Researcher: The surface our nanobody covers is a patch of helices and neighbouring loops and strand on a type II toxin-antitoxin system VapC family toxin from Synechococcus elongatus.

The target sequence is: MIQLLIDTHILVWYLQADHHLDAKTAELLEDTRYDLNVSIVSIWEMAIKSGLGKLSLTIEFKDLKDLLGRLSIAVLPVEFEDIHEYLNLPFFNDHRDPFDRMLIAQSMRRSLRIVSNDSSFDLYNVDRIWI

The starting nanobody is: QVQLAETGGGLVQPGGARTLSCAASESVSSLLVTGWYRQAPGKPRELVAEILRSGRIRYGDSLKGRFTISRDNAANTVNLQMNNLAPEDTALYYCNALARRPGRIIDYWGQGTQVTVSS

Modelled complex:
């Protein structure tokens, strides 16, 4: 099975049926050839942004874990080796977002393909998918 | 909005088999998850089986192999084949659908169909 790591805002768009996520990307996320993963740091980022009023979640946060399970989306923990990879990431063009950098580190260390519309990920040795 | 109608319940002898069917008021291929739960008297509702739009399947613990879920897009139904039934399988069986709507995700439930395995 091909392993995908879903970017934070792609996950949000999918869960909330947001118009920014077109049908082809939604079909990719529902394709049985792929195992879907989200990082625990994306969950943390969602909590932070929601608390700051920068993200309006329509689902109750307490229900998110069960929902991800029902959709067969695994939540990846942060492991020491992910942090070690993170430490070794170069800085490009002041790219400093710690959440994005952890996603890159986990993608590289765990050989995951990342689903994201953010082309800045292409500066790193990651396999980015965007349709 | 989504209406779910269960059929196929009733009395069955131990070791018997039964198929439950759930008809949906909208296309089952448009629902994120469709499936079956059950609730025995005095117990919490528990997952029996569910199937994602993609066709990926989840079964409740210890039910795999005896129970099989399937989706019939032509008939617009989600079916539960139950084999080797035992008295502990006696419960009210509910059809469930999870729908993604603009701005929210919603569970819909049927009224349930009783399956009773005689002792």
């Amino acid at each position: 099975m091909i392993q995908l790591l879903i970017d934070t805002h792609i996950l949000v768009w999918y869960l909330q049926a947001d118009h920014h996520l077109d049908a082809k990307t939604a079909e990719l996320l529902e394709d049985t050839r792929y195992d879907l993963n989200v990082s625990i740091v994306s969950i943390w980022e969602m909590a932070i942004k929601s608390g700051l009023g920068k993200l309006s979640l329509t689902i109750e946060f307490k229900d998110l874990k069960d929902l991800l399970g029902r959709l067969s989306i695994a939540v990846l923990p942060v492991e020491f080796e992910d942090i070690h990879e993170y430490l070794n990431l170069p800085f490009f063009n002041d790219h400093r977002d710690p959440f994005d950098r952890m996603l890159i580190a986990q993608s590289m260390r765990r050989s995951l393909r990342i689903v994201s519309n953010d082309s800045s990920f292409d500066l790193y040795n990651v396999d980015r998918i965007w349709i | 909005q989504v209406q779910l109608a269960e059929t196929g319940g009733g009395l069955v002898q131990p070791g018997g088999a039964r198929t439950l069917s759930c008809a949906a008021s909208e296309s089952v291929s448009s629902l994120l998850v469709t499936g079956w739960y059950r609730q025995a008297p005095g117990k919490p509702r528990e997952l029996v089986a569910e199937i994602l739009r993609s066709g990926r399947i989840r079964y409740g613990d210890s039910l795999k192999g005896r129970f099989t879920i399937s989706r019939d897009n032509a008939a617009n139904t989600v079916n539960l084949q139950m084999n080797n039934l035992a008295p502990e399988d006696t419960a009210l069986y509910y059809c469930n659908a999870l729908a993604r709507r603009p701005g929210r995700i919603i569970d819909y439930w049927g009224q349930g169909t009783q399956v009773t395995v005689s002792s």

How do they fit together?

Modeller: Numbering runs sequentially along each chain, with no antibody scheme. The binder's Glu50, Asn96, Leu98 and Asp107 surround the target's helical Arg70. CDR2 also reaches target Glu30, Leu71 and Ser72, while CDR3 lies along Tyr14 to Ala17, Thr58 and Leu67. All the structures and binding effects here come from computation rather than measurement.

Researcher: What does the mutation Gly103Arg, in CDR3, do?

Modeller: It is predicted to leave binding about the same, so the baseline stays. The backbone keeps its hydrogen bond to target Thr58 but loses the one to Gln16, and the new side chain adds no contact.

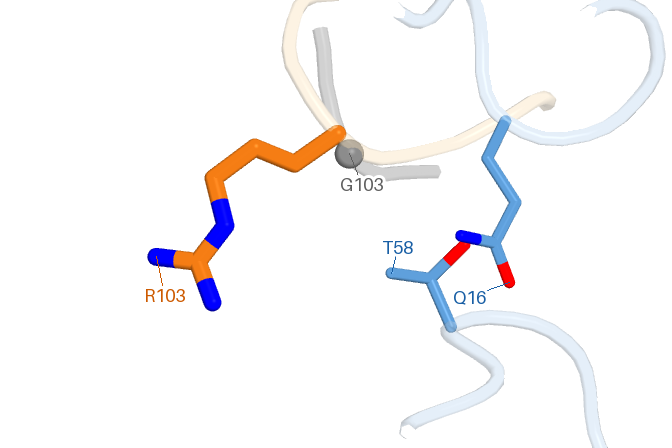
Gly103Arg near target Gln16 and Thr58, with the old side chain gray, the new one orange and target residues blue. Throughout, dashed lines are the polar contacts of just the one model drawn; the description keeps to bonds found in a majority of the models.

Researcher: And Arg58Asn, in CDR2?

Modeller: Predicted binding hardly changes, and Arg58 stays. Arginine hydrogen-bonds to the backbone of target Gly69, whereas asparagine makes no lasting contact, so that bond seems dispensable.

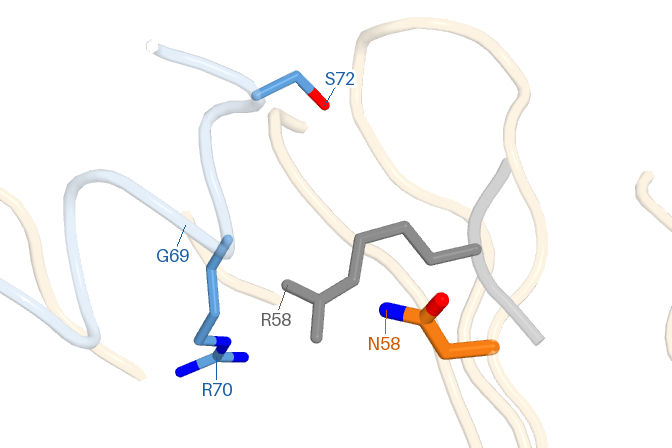
Arg58Asn with target Gly69, Arg70 and Ser72.

Researcher: What about Arg56Leu, in the same loop?

Modeller: This is predicted to bind much like the baseline and is not kept. Arginine rests against target Ser72, and leucine gives up that contact. The binder's Ser54 gains a hydrogen bond to Ser72, perhaps compensating.

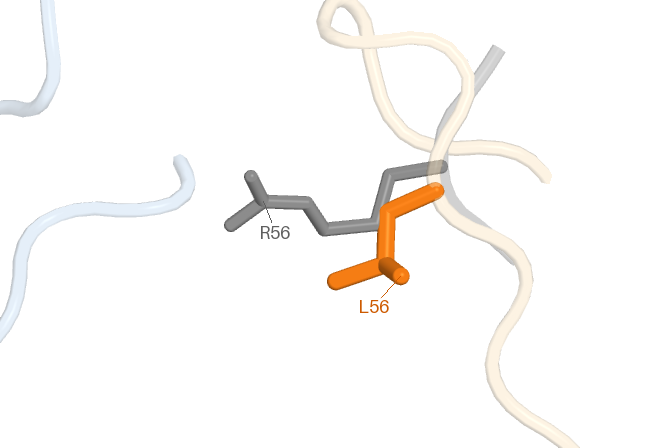
Arg56Leu, with the old binder laid onto the new pose and no target residue close enough to draw.

Researcher: How does Ser54Gly, also in CDR2, fare?

Modeller: It is predicted to strengthen binding and becomes the baseline. Serine only grazes target Glu30 and Thr32, and glycine only Thr32, so these contacts don't explain the gain. Glycine allows backbone angles that other residues resist, which may help the loop settle.

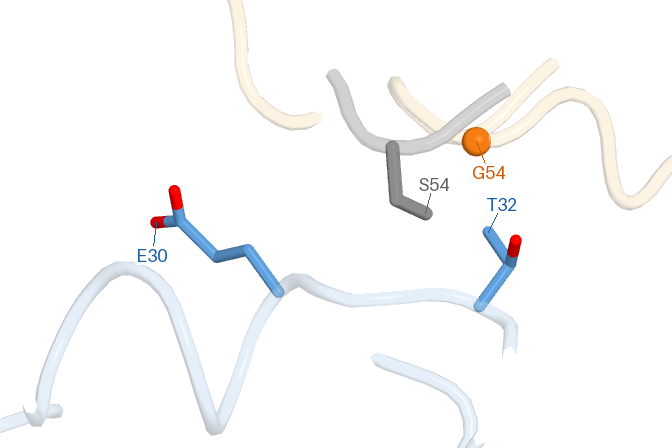
Ser54Gly beside target Glu30 and Thr32.

Researcher: The next step pairs Val33Ile in CDR1 with Leu52Thr in CDR2. What happens?

Modeller: The pair is predicted to bind more tightly, and both are carried forward. Valine merely brushes target Arg70, while the longer isoleucine nestles against Arg70 and Leu71. Leu52 lightly touches target Arg70, Leu71 and Ser72, and threonine only Arg70. Meanwhile, binder Arg56 trades a salt bridge with target Asp35 for a hydrogen bond to Asp31's backbone and contact with Thr32. Better nonpolar packing may contribute, but neither mutation can be credited alone.

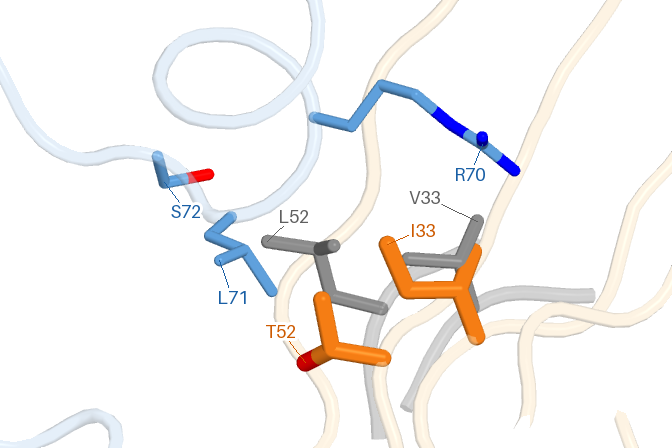
Val33Ile and Leu52Thr with target Arg70, Leu71 and Ser72.

Researcher: What if Gly54Ser now restores the serine?

Modeller: That is predicted to weaken binding, so glycine stays. Serine presses closer to target Thr32, but the binder's Leu32 and Ile33 lose target Leu71, and its Arg56 loses the bond to Asp31. New contacts, from binder Arg56 to target Ser72 and from binder Arg104 to the backbone of target Gln16, apparently don't make up for this.

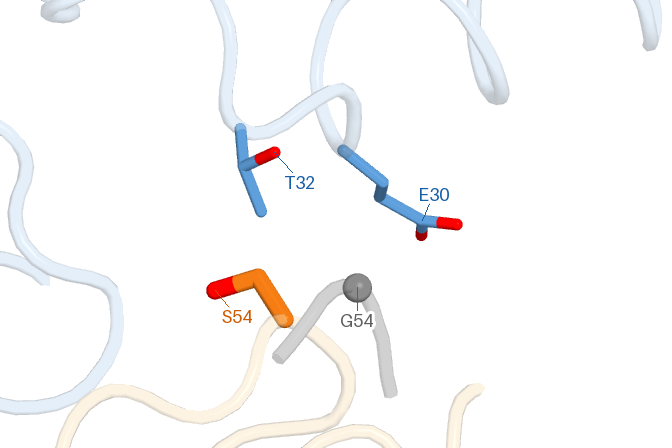
Gly54Ser beside target Glu30 and Thr32.

Researcher: And Arg56Gln?

Modeller: This variant is predicted to bind more weakly and is dropped. In this baseline, Arg56 hydrogen-bonds to the backbones of target Leu29, Asp31 and Tyr34 and lies against Thr32 and Leu36. Glutamine offers just a hydrogen bond to target Ser72. Arginine's reach and multiple donors suit a cluster of backbone carbonyls. It lacked this network when leucine was tolerated, which probably explains the difference.

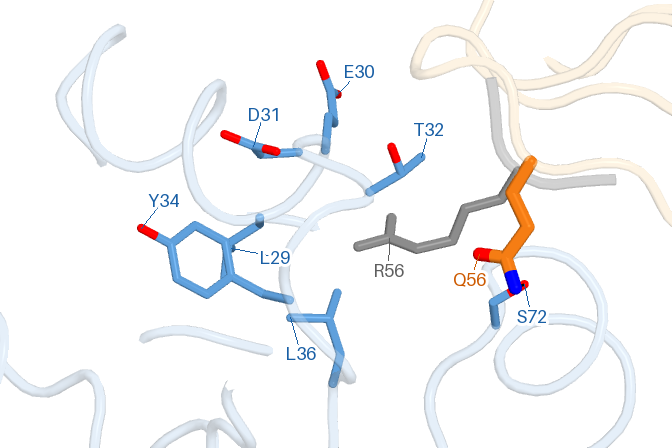
Arg56Gln with target Leu29, Glu30, Asp31, Thr32, Tyr34, Leu36 and Ser72.

Researcher: What about Arg53Gln, also in CDR2?

Modeller: No real change in binding is predicted, and the baseline holds. The salt bridge to target Glu30 gives way to simple contact with that residue, suggesting the charge is optional.

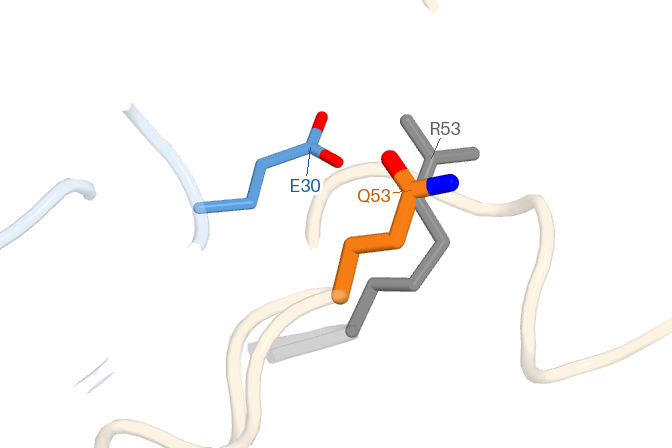
Arg53Gln with target Glu30.

Researcher: How about Glu50Tyr, at the start of CDR2?

Modeller: It is predicted to weaken binding, so Glu50 remains. Both residues lie against target Arg70, but tyrosine replaces the salt bridge with a hydrogen bond to its backbone. Binder Arg58 also loses contact with Arg70. A negative partner seems to suit that arginine better than a neutral ring does.

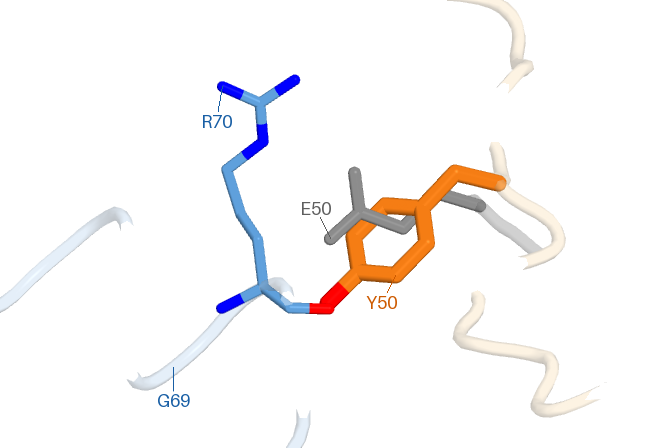
Glu50Tyr with target Gly69 and Arg70.

Researcher: Back in CDR3, what does Arg100Tyr do?

Modeller: The design is predicted to bind more tightly and becomes the baseline. Both residues hydrogen-bond to the backbone of target Tyr14 and sit against Tyr14 and Ala17, while binder Gly103 loses its bond to target Gln16. The contacts give no clear reason, though a rigid aromatic ring may fit this partly nonpolar spot better than a flexible, charged chain.

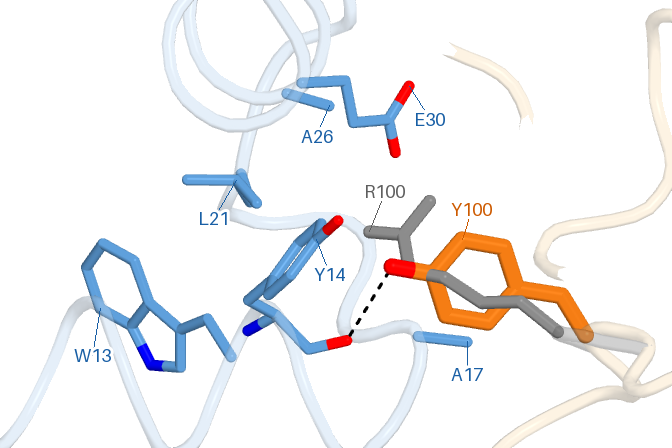
Arg100Tyr with target Trp13, Tyr14, Ala17, Leu21, Ala26 and Glu30.

Researcher: And Gly103Gln?

Modeller: Predicted binding is essentially unchanged, so glycine stays. The hydrogen bond to target Thr58 persists, as it did with arginine. It comes from the binder's backbone, which presumably explains the tolerance.

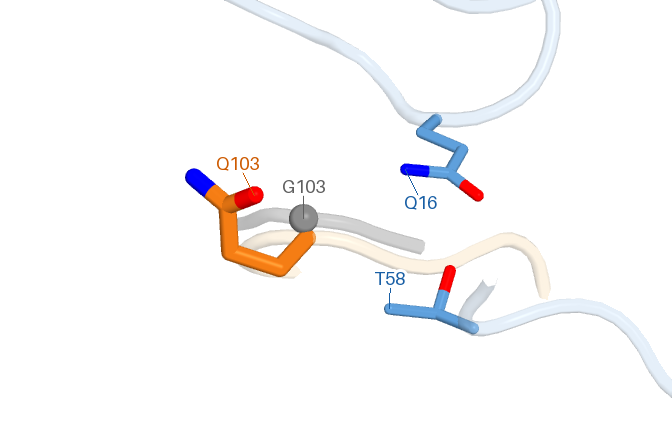
Gly103Gln near target Gln16 and Thr58.

Researcher: What about Asn96Leu together with Arg104Lys, both in CDR3?

Modeller: They are predicted to make little difference, and neither is kept. Leucine cannot make Asn96's hydrogen bond to target Arg70 and only skims it. Position 104 loses its backbone bond to target Gln16, with lysine just brushing Gln16 and Thr58. Neither bond looks essential, though the pairing could mask individual effects.

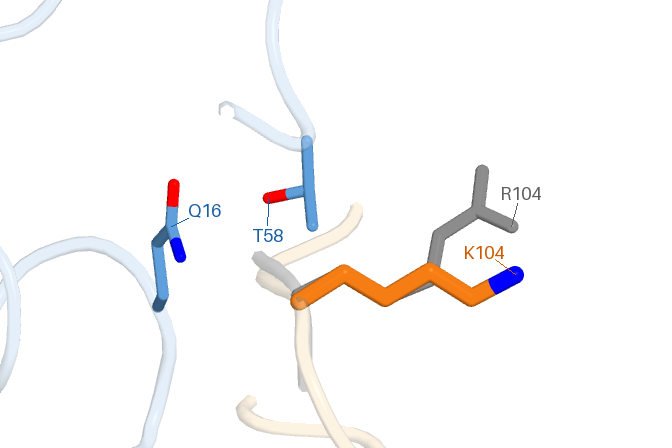
Arg104Lys near target Gln16 and Thr58.

Researcher: And Gly55Arg with Arg56Leu, in CDR2?

Modeller: This pair is predicted to bind far more weakly and is discarded. Position 55 only grazes target Thr32 either way. Leu56 touches target Ser72 but abandons the bonds to Leu29, Asp31 and Tyr34 and the contacts with Glu30, Thr32 and Leu36. Moving the arginine one place along doesn't rebuild that network. Its loss probably matters, as with glutamine, but removing Gly55 may also strain the loop.

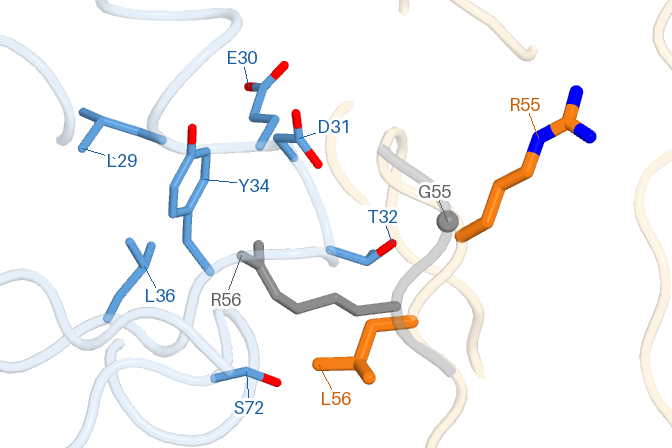
Gly55Arg and Arg56Leu with target Leu29, Glu30, Asp31, Thr32, Tyr34, Leu36 and Ser72.

Researcher: What does Ile105Pro do in CDR3?

Modeller: It is predicted to strengthen binding and joins the baseline. Isoleucine leans on target Leu15, whereas proline sits against Ile59 and Leu67. Binder Gly103 regains its backbone bond to target Gln16, and binder Leu98 meets target Arg70, although binder Arg58 brings a like charge near that arginine. Proline's ring may steady the loop while suiting these nonpolar neighbours.

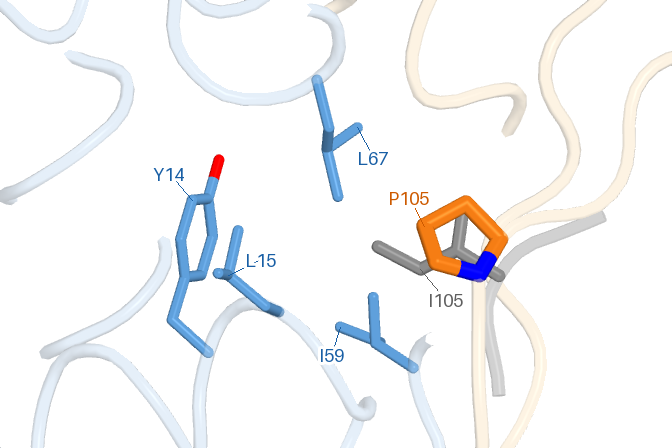
Ile105Pro with target Tyr14, Leu15, Ile59 and Leu67.

Researcher: How does Arg58Tyr in CDR2 fare with Asp107Leu in CDR3?

Modeller: Together they are predicted to weaken binding, so the baseline stands. Tyrosine removes the like charge beside target Arg70 and instead touches and hydrogen-bonds to Ser72. Leucine forfeits Asp107's salt bridge with Arg70. Binder Arg56 also shifts from target Leu29, Glu30 and Asp31 to a salt bridge with Asp35. The lost Arg70 bridge and this shift are plausible causes, but the mutations can't be separated.

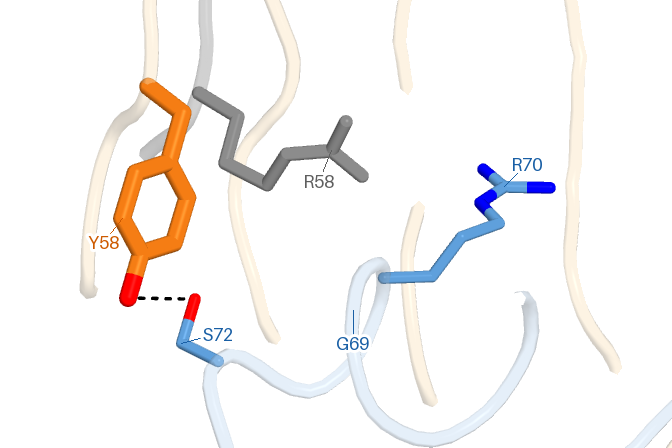
Arg58Tyr with target Gly69, Arg70 and Ser72.

Researcher: What about Gly54Tyr?

Modeller: It is predicted to bind more weakly and is not kept. The ring makes firmer contacts than glycine, with target Glu27 and Glu30, and binder Arg58 bonds to the backbone of target Gly69. But binder Arg56 leaves target Leu29, Glu30 and Leu36 and touches Ser72. As with serine, a side chain here seems to unseat Arg56.

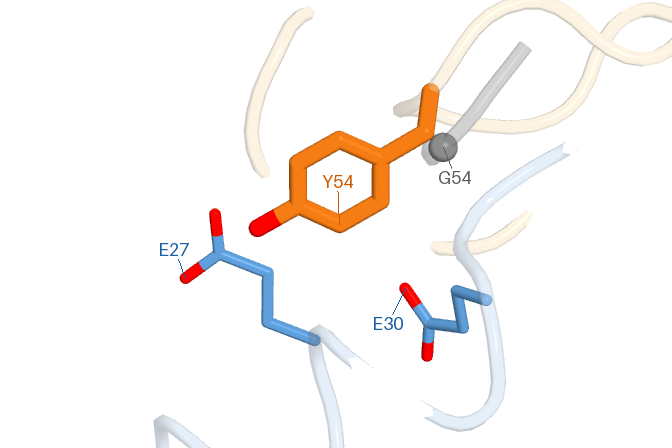
Gly54Tyr with target Glu27 and Glu30.

Researcher: And Pro102Arg, in CDR3?

Modeller: Binding is predicted to stay about level, and proline remains. It only skims target Gln16 and Ala17, and arginine finds no stable partner. Binder Leu98 and Tyr100 lose packing against target Arg70 and Tyr14, respectively, perhaps offset by relief of the repulsion between binder Arg58 and Arg70.

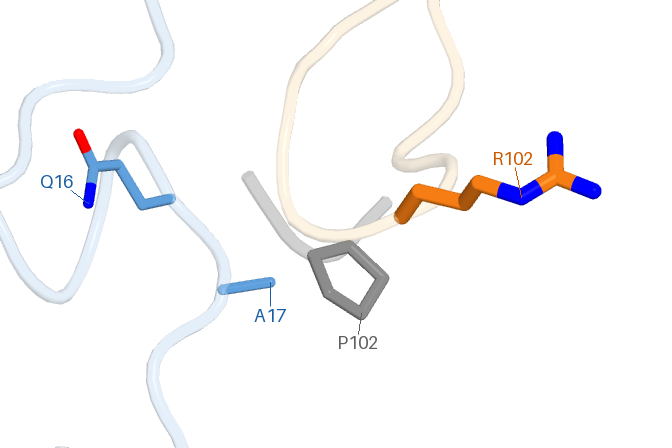
Pro102Arg near target Gln16 and Ala17.

Researcher: What does Ile33Met do in CDR1?

Modeller: It is predicted to weaken binding greatly, so isoleucine stays. Methionine still lies against target Arg70 and Leu71. Binder Arg53 loses packing against target Glu30, and binder Leu98 and Arg58 draw away from Arg70, but these changes hardly explain so large a drop. A branched side chain, like isoleucine or the original valine, may brace this spot better than a flexible one.

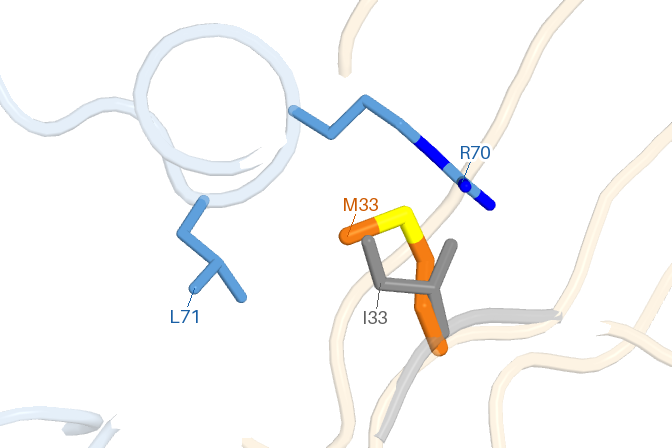
Ile33Met with target Arg70 and Leu71.

Researcher: Which design comes out best overall?

Modeller: The one carrying Val33Ile, Leu52Thr, Ser54Gly, Arg100Tyr and Ile105Pro. It is predicted to bind far more tightly than the start, with a confidently modelled interface.

Its sequence is: QVQLAETGGGLVQPGGARTLSCAASESVSSLLITGWYRQAPGKPRELVAEITRGGRIRYGDSLKGRFTISRDNAANTVNLQMNNLAPEDTALYYCNALAYRPGRPIDYWGQGTQVTVSS

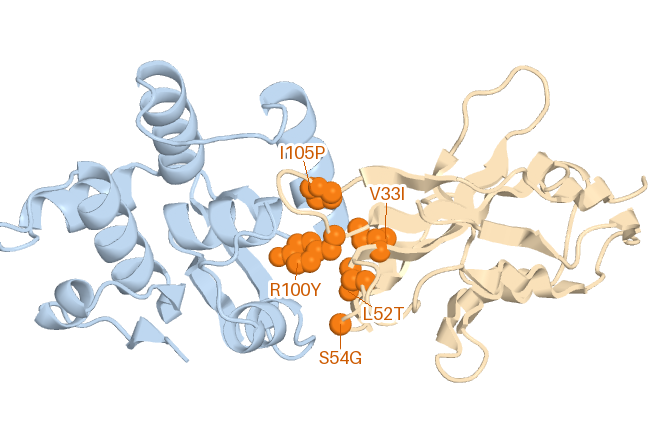
The final complex, with the target pale blue, the binder pale orange and side chains that differ from the start as orange spheres.

Researcher: So what does this target want from a binder?

Modeller: Around target Arg70, the predictions favor acidic partners, Glu50 and probably Asp107, with branched Ile33 against both Arg70 and Leu71. They favor Arg56 reaching the backbones of target Leu29, Asp31 and Tyr34, with glycine at binder position 54 apparently letting it sit there. In CDR3, they favor aromatic Tyr100 against target Tyr14 and Ala17, and compact Pro105 against target Ile59 and Leu67.

Binder positions 53, 58, 102 and 103 tolerate the single substitutions tried, without predicted gain. The things to avoid are methionine at 33, trading the acid at 50 for tyrosine, a side chain at 54, and replacing Arg56 once its backbone network has formed.